# Mutations in a minibinder against an SMI1/KNR4 family protein

The binder covers a surface of the SMI1/KNR4 family protein from Gimesia chilikensis that spans helices, short strands and loops, mixing aromatic and aliphatic side chains with charged and polar ones. All structures and outcomes described here come from computational prediction, and none from experiment.

Target sequence: MTDNFDYEGYRRTHRAQLQEKFRSPDFAAFAAYYGAKVPNGLKSLYECKDLLAQVTPVEITDARGILEIRGFFPLTQEWIQANSCYHGKYFCFGSGLEVESFLISISRPERIFVDHNSDGTDIEEIPQMSFEKILNQTMKLCQQL

Starting binder, 63 residues: MSEEKMSLEQLIAIRDSVLEAFKDSIDEEALRELEAVLEQFQGSDDPAKFLQAVRAVIKKHRR

Co-folded model of the target and the binder:
């Protein structure tokens, strides 16, 4: 029962700062780095003001099973630079249970990819998945809270 | 050519983003390892390598 992580202390001291970063997406940094405006679907995701506070696993059932997003990442310059292994071709918006990276393609922003190694070396498209499906399920969950 | 060195605040922001995504799987030992990684990367100009190191700690402690 007793893992020693003080999540309540974490929430008091660090989560408020992180939540502010989610509420202040840096679309200008995105455009500067990628040479393209933020895709509309991605913009809609980060305009959800309670994204961090209402994040539960986002599950989307498709023809191949269940896609599970365990966490989202803030749209900040630091996060964009930390994902420079993708060389301006992808933005990592979330992660799954195995610490894999879920990516949106800058040139084809409705298509969803996964990098199983999170270092640019094992990227594949998730078939029959779209950012719209992820966005719709995420916003449904945010409305329930 | 050296690139801009990361500030402590930048390192903490990257680390905290990952911590929040995996908060249910983080224990005290993982936090100590993350603090060690943060200390190792102070002054670094390679945020991608720092993120990879942070993710490696999370992966190790998730089983």
């Amino acid at each position: 029962m007793t893992d020693n992580f003080d999540y309540e202390g974490y929430r008091r001291t660090h989560r408020a700062q992180l939540q502010e970063k989610f509420r202040s997406p840096d679309f200008a940094a995105f455009a500067a780095y990628y040479g393209a405006k933020v895709p509309n679907g991605l913009k809609s995701l980060y305009e959800c003001k309670d994204l961090l506070a209402q994040v539960t696993p986002v599950e989307i059932t498709d023809a191949r099973g269940i896609l599970e997003i365990r966490g989202f990442f803030p749209l900040t310059q630091e996060w964009i630079q930390a994902n420079s292994c993708y060389h301006g071709k992808y933005f990592c918006f979330g992660s799954g249970l195995e610490v894999e990276s879920f990516l949106i393609s800058i040139s084809r922003p409705e298509r969803i990819f996964v990098d199983h190694n999170s270092d640019g070396t094992d990227i594949e498209e998730i078939p029959q998945m779209s950012f719209e499906k992820i966005l719709n399920q995420t916003m449904k969950l945010c409305q329930q809270l | 050519m050296s690139e801009e060195k990361m500030s402590l605040e930048q390192l903490i922001a990257i680390r905290d983003s990952v911590l929040e995504a995996f908060k249910d799987s983080i224990d005290e030992e993982a936090l100590r390892e993350l603090e060690a990684v943060l200390e190792q990367f102070q002054g670094s100009d390679d945020p991608a390598k720092f993120l990879q190191a942070v993710r490696a700690v999370i992966k190790k402690h998730r089983r």

The binder's first helix lies across target Tyr10, His14, Arg15, Phe73 and Trp79. Its third helix runs from target Ala82 toward Val99 and Ser118, and its second touches target Phe5. Mutations always refer to the binder, and each design is compared with its parent, the best design up to that point.

## p.Leu51Ile

The mutation p.Leu51Ile is predicted to diminish binding sharply. In the third helix, binder Leu51 rests against target Trp79 and Ala82, whereas isoleucine keeps only Trp79. Contacts along the first helix also rearrange. Branching closer to the backbone probably gives a poorer fit, and the starting design remains the parent.

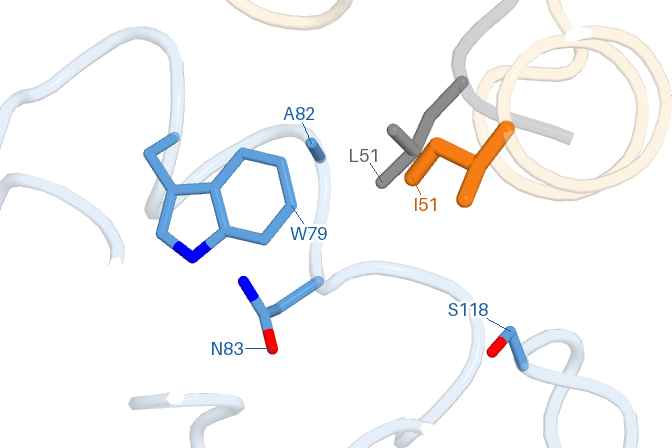
Close-up of p.Leu51Ile with target Trp79, Ala82, Asn83 and Ser118, showing the old side chain in gray, the new one in orange and target residues in blue. Here and below, any dashes link polar atoms that lie close in one sampled model; a bond that most other predictions lack is treated as absent in the text.

## p.Val18Asn

Introducing p.Val18Asn is predicted to be highly damaging. Binder Val18, in the first helix, lies against target Trp79. Asparagine touches target Phe73 instead, and neighboring binder Ser17 also loses Trp79. A polar amide is probably ill suited to this aromatic patch, and the mutation is dropped.

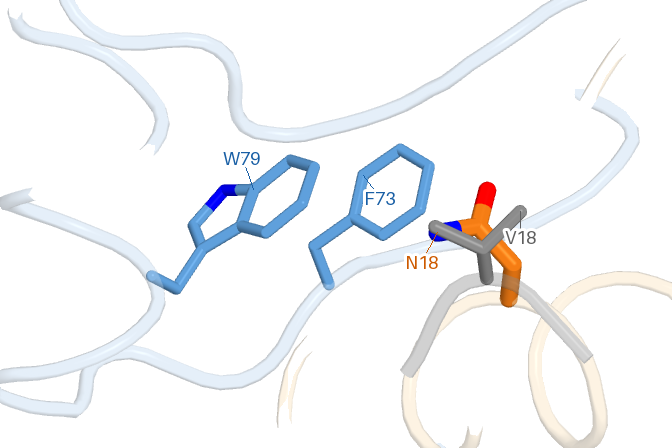
The p.Val18Asn site with target Phe73 and Trp79.

## p.Ser17Val

With p.Ser17Val, binding is predicted to fall steeply. Valine keeps the serine's contacts with target Pro74 and Trp79 and adds Phe73, while binder Ile14 loses target Glu78. These contacts do not readily explain the loss, although the first helix may need a small residue here to sit closely. Serine stays.

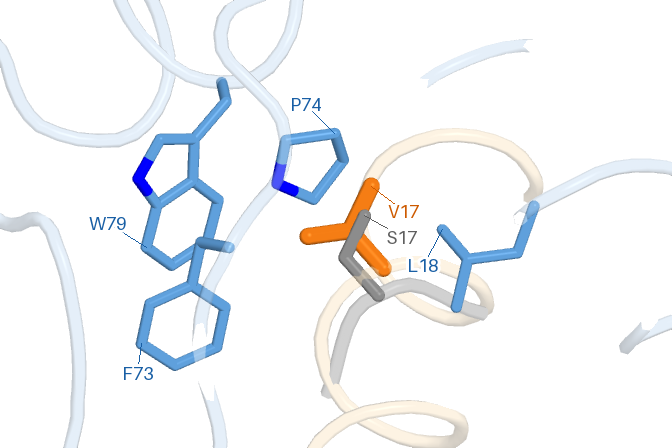
The p.Ser17Val site with target Leu18, Phe73, Pro74 and Trp79.

## p.Gln10Leu and p.Val18Ser

Together, p.Gln10Leu and p.Val18Ser are predicted to be severely damaging. In the parent, binder Gln10 meets target Glu78 and binder Val18 meets target Trp79, but the variant has no reliable placement. A polar residue at position 18 may again be at fault, though the effects cannot be separated. Neither mutation is kept.

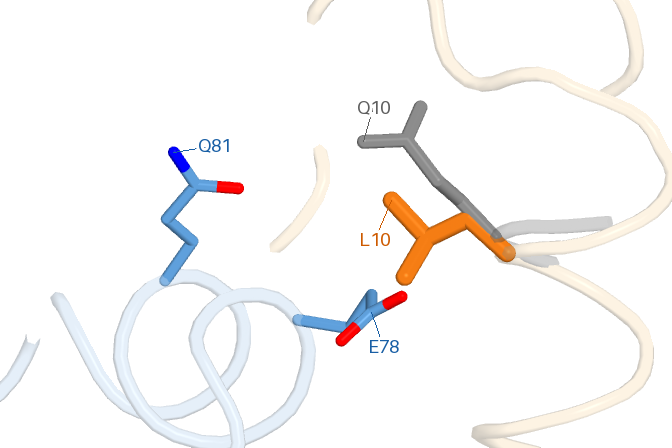
The p.Gln10Leu site, laid onto the parent's pose, with target Glu78 and Gln81.

## p.Leu51Val

The p.Leu51Val mutation is predicted to diminish binding, though less than isoleucine does. Valine likewise retains target Trp79 and loses Ala82. New contacts, from binder Lys23 to target Arg15 and binder Ala48 to target Cys85, do not compensate. Both β-branched replacements appear to lack leucine's reach, so leucine is retained.

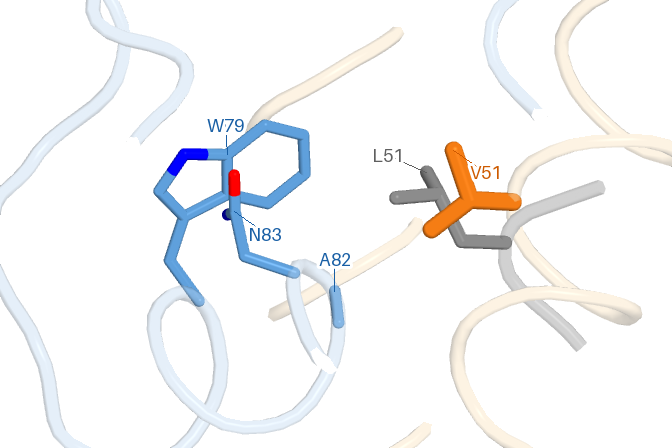
The p.Leu51Val site with target Trp79, Ala82 and Asn83.

## p.Asp27Val

A large loss of binding is predicted for p.Asp27Val. Binder Asp27 sits in the loop after the first helix and has no persistent target contact, yet the variant cannot be placed with confidence. Contacts offer no explanation; an effect on the loop's shape is possible. The parent is unchanged.

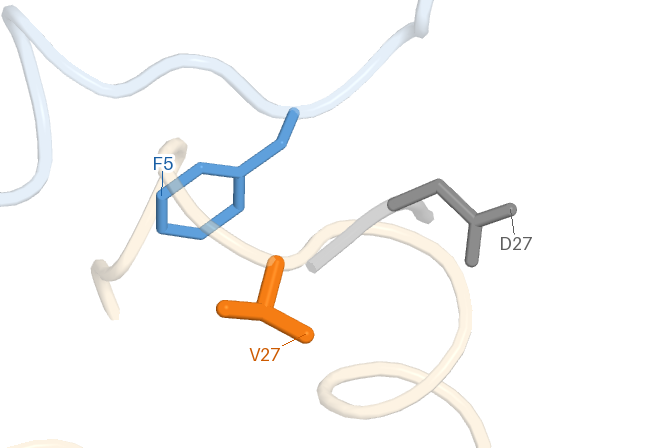
The p.Asp27Val site, laid onto the parent's pose, with target Phe5.

## p.Lys23Glu and p.Ala48Lys

The pair p.Lys23Glu and p.Ala48Lys is predicted to diminish binding greatly. Binder Lys23, in a loop, only grazes target Tyr7, and binder Ala48, in the third helix, brushes target Gln81, Ala82, Ser84 and Cys85. The variant's binding mode is uncertain. The charge reversal, the added bulk or both could be responsible, and both are discarded.

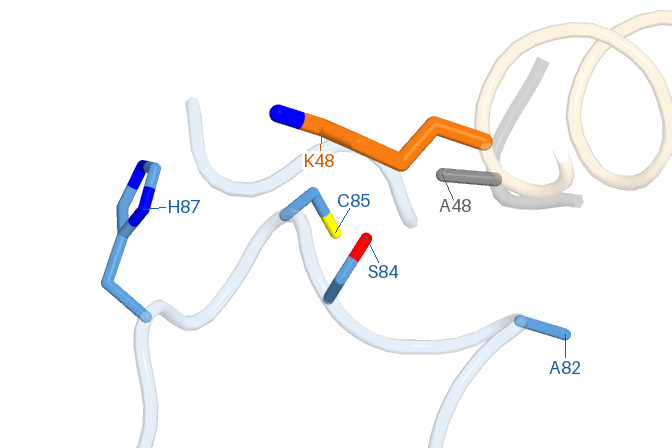
The p.Ala48Lys site, laid onto the parent's pose, with target Ala82, Ser84, Cys85 and His87.

## p.Asp27Thr

On its own, p.Asp27Thr is predicted to be strongly damaging. Threonine makes a marginal contact with target Tyr7, which hardly accounts for the result. Like valine, it removes a charge and adds a β-branch, either of which might disturb the loop. The starting design is still the parent.

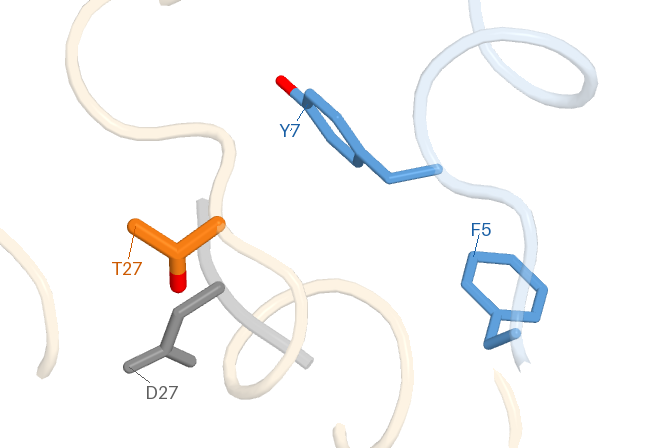
The p.Asp27Thr site with target Phe5 and Tyr7.

## p.Phe22His and p.Asp27Thr

Combining p.Phe22His with p.Asp27Thr is predicted to boost binding. At the end of the first helix, binder Phe22 lies against target Ser95 and Val99. Histidine keeps Val99 and forms a hydrogen bond with Ser95, while binder Thr27 makes no lasting target contact.

Since threonine alone is unfavorable, the comparison points to histidine, whose polar ring may suit a site offering both a hydroxyl and a hydrophobic surface. Histidine is not tested without threonine, however. Both mutations pass into the new parent.

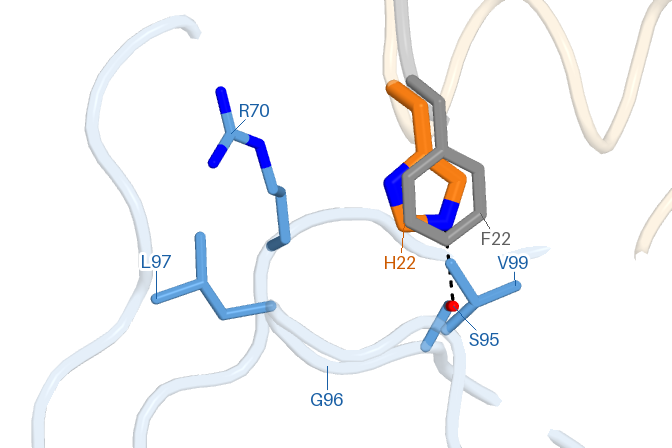
The p.Phe22His site with target Arg70, Ser95, Gly96, Leu97 and Val99.

## p.Asp16Asn

The mutation p.Asp16Asn is predicted to be advantageous. Binder Asp16, in the first helix, touches target His14 and hydrogen bonds to it. Asparagine preserves this and adds a hydrogen bond to target Tyr10. A neutral amide of similar size can both donate and accept hydrogen bonds, which plausibly explains the gain. This design becomes the parent.

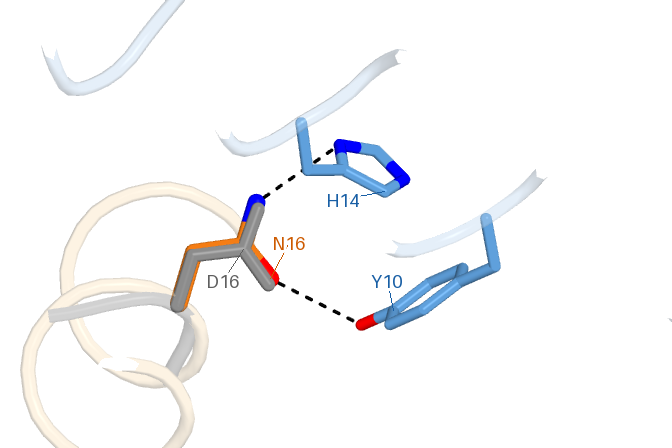
The p.Asp16Asn site with target Tyr10 and His14.

## p.Glu20Leu and p.Leu31Ala

Binding is predicted to drop markedly with p.Glu20Leu and p.Leu31Ala. Binder Glu20, in the first helix, forms salt bridges with target Arg11 and Arg15. Leucine gives these up and lies against target Leu18, Phe22 and Ala53. In the second helix, Ala31 keeps target Phe5 and Tyr7 and adds Tyr10, while elsewhere binder Val18 loses target Trp79. The missing charge is a likely contributor, but neither mutation is isolated, and neither is kept.

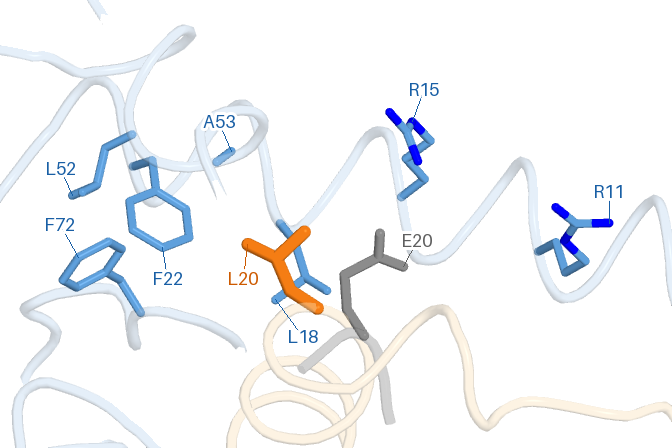
The p.Glu20Leu site with target Arg11, Arg15, Leu18, Phe22, Leu52, Ala53 and Phe72.

## p.Glu3Asn

The p.Glu3Asn mutation is predicted to be tolerated, leaving binding essentially unchanged. Neither side chain engages the target from this position near the binder's N terminus. A close approach between the like charges of binder Glu28 and target Asp3 disappears without evident benefit. The parent keeps glutamate.

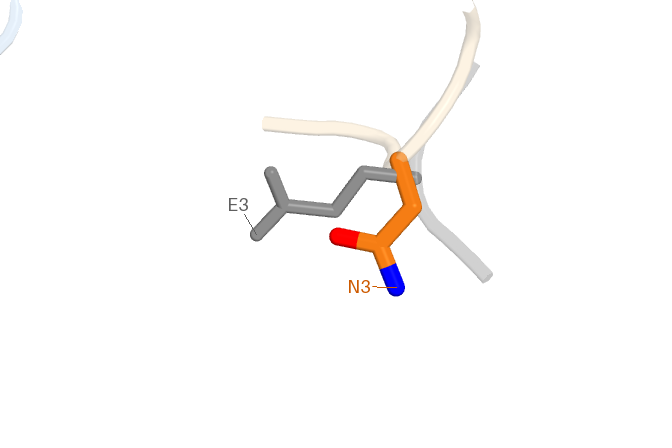
The p.Glu3Asn site, with no target residue near enough to be drawn.

## p.Glu20Lys

Reversing a charge with p.Glu20Lys is predicted to be highly damaging, and no dependable complex emerges. Lysine would put a positive charge where glutamate pairs with target Arg11 and Arg15, probably turning attraction into repulsion. This single mutation supports the importance of an acidic residue here, and glutamate stays.

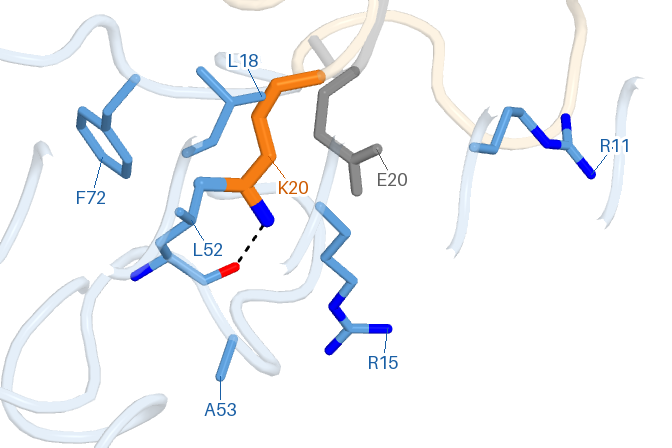
The p.Glu20Lys site with target Arg11, Arg15, Leu18, Leu52, Ala53 and Phe72.

## p.Glu20Lys and p.Arg55Leu

Pairing p.Glu20Lys with p.Arg55Leu is also predicted to diminish binding sharply, again without a reliable placement. In the parent's third helix, binder Arg55 lies along target Val99 and Ser118 and donates a hydrogen bond to Ser101, which leucine's side chain cannot do. Because Lys20 alone gives a large predicted loss, the effect of Leu55 remains unknown. Both are set aside.

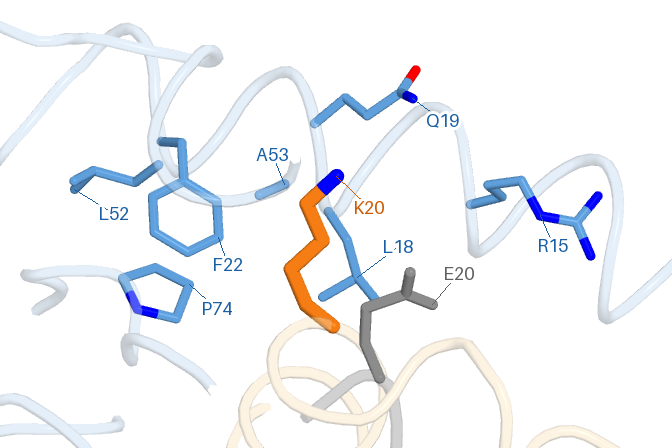
The p.Glu20Lys site with target Arg15, Leu18, Gln19, Phe22, Leu52, Ala53 and Pro74.

## p.Pro47Gln

For p.Pro47Gln, the predicted effect is severely damaging. Binder Pro47, at the start of the third helix, sits against target Gln81 and Ala82, while glutamine only skims these and Ser84. Farther away, binder Glu20 loses its salt bridge to target Arg11. Proline's compact, rigid ring may help seat the helix, and it is retained.

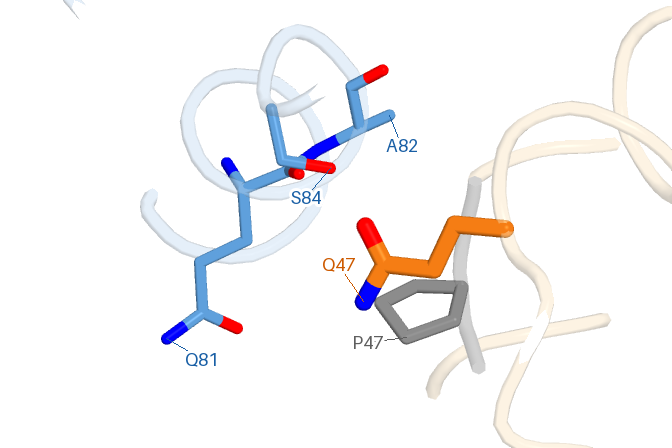
The p.Pro47Gln site with target Gln81, Ala82 and Ser84.

## p.Ala21Ile

Enlarging a first-helix side chain with p.Ala21Ile is predicted to boost binding. Binder Ala21 touches target Gly71 and Phe73. Isoleucine keeps both, reaches target Arg70 and gains a backbone hydrogen bond with it, while binder Ile14 picks up target Trp79. The larger hydrophobic group probably fills space against the target strand. Although binder His22 loses its hydrogen bond to target Ser95, this design becomes the parent.

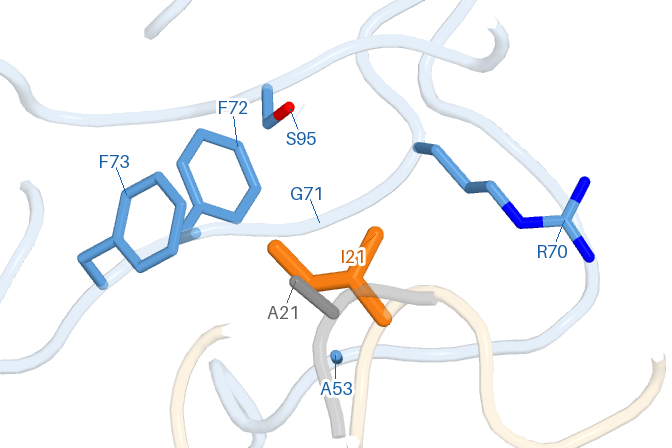
The p.Ala21Ile site with target Ala53, Arg70, Gly71, Phe72, Phe73 and Ser95.

## p.Ser17Pro and p.Glu20Ala

The combination of p.Ser17Pro and p.Glu20Ala is predicted to diminish binding greatly, leaving the complex poorly defined. In the parent, binder Ser17 touches target Phe73, and binder Glu20 pairs with target Arg15 and rests on Leu18. Proline could distort the first helix, and alanine cannot form the salt bridge. Either may account for the loss, and the parent stands.

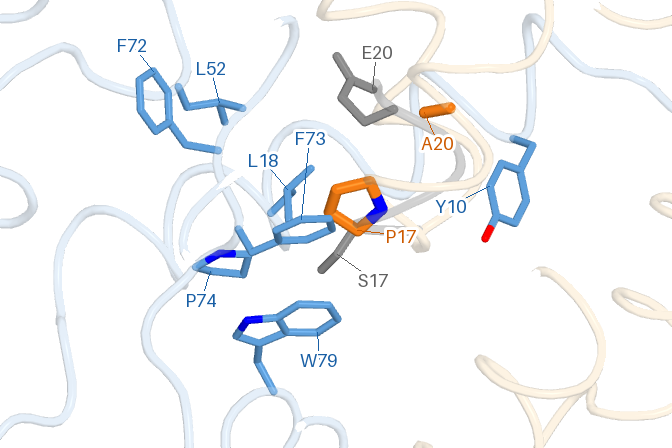
The p.Ser17Pro and p.Glu20Ala sites with target Tyr10, Leu18, Leu52, Phe72, Phe73, Pro74 and Trp79.

## The final design and what the target favors

The best design carries p.Asp16Asn, p.Ala21Ile, p.Phe22His and p.Asp27Thr. It is predicted to bind much better than the starting design, through a confidently modelled interface.

Final sequence: MSEEKMSLEQLIAIRNSVLEIHKDSITEEALRELEAVLEQFQGSDDPAKFLQAVRAVIKKHRR

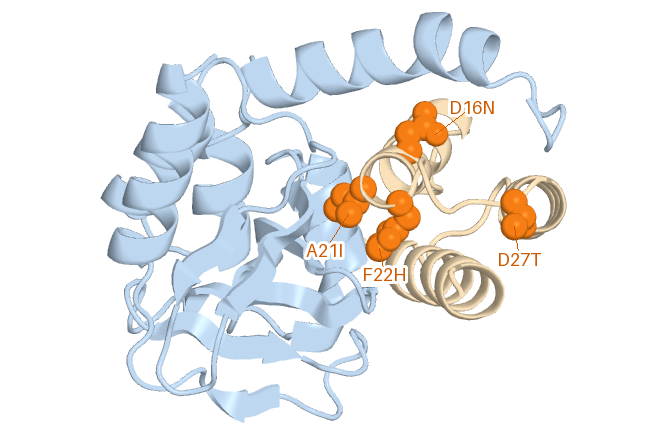
The whole final complex, with the target in pale blue, the binder in pale orange and side chains that differ from the start as orange spheres.

The predictions favor hydrophobic packing around target Trp79 and Ala82, supplied by binder Ile14, Val18 and Leu51, with Pro47 alongside. Beside target Phe73, they favor a small serine at binder position 17 and a larger isoleucine at 21. Binder Glu20 supplies an acidic partner for target Arg15.

Neutral polar side chains are preferred at binder position 16, by target His14, and, with Thr27 present, at position 22, by target Val99. The hydrogen bonds they first introduce do not persist in the final model, so the reason for this preference is uncertain. Binder Arg55 and Arg62 add polar contacts with target Ser101, Leu97 and Glu98, although their individual contributions are untested.

The predictions argue against removing or reversing the charge at binder position 20, polar residues at 18, β-branched residues at 17 or 51, and glutamine at 47. They also counsel caution at loop position 27, where mutations made alone are predicted to be damaging despite little contact with the target.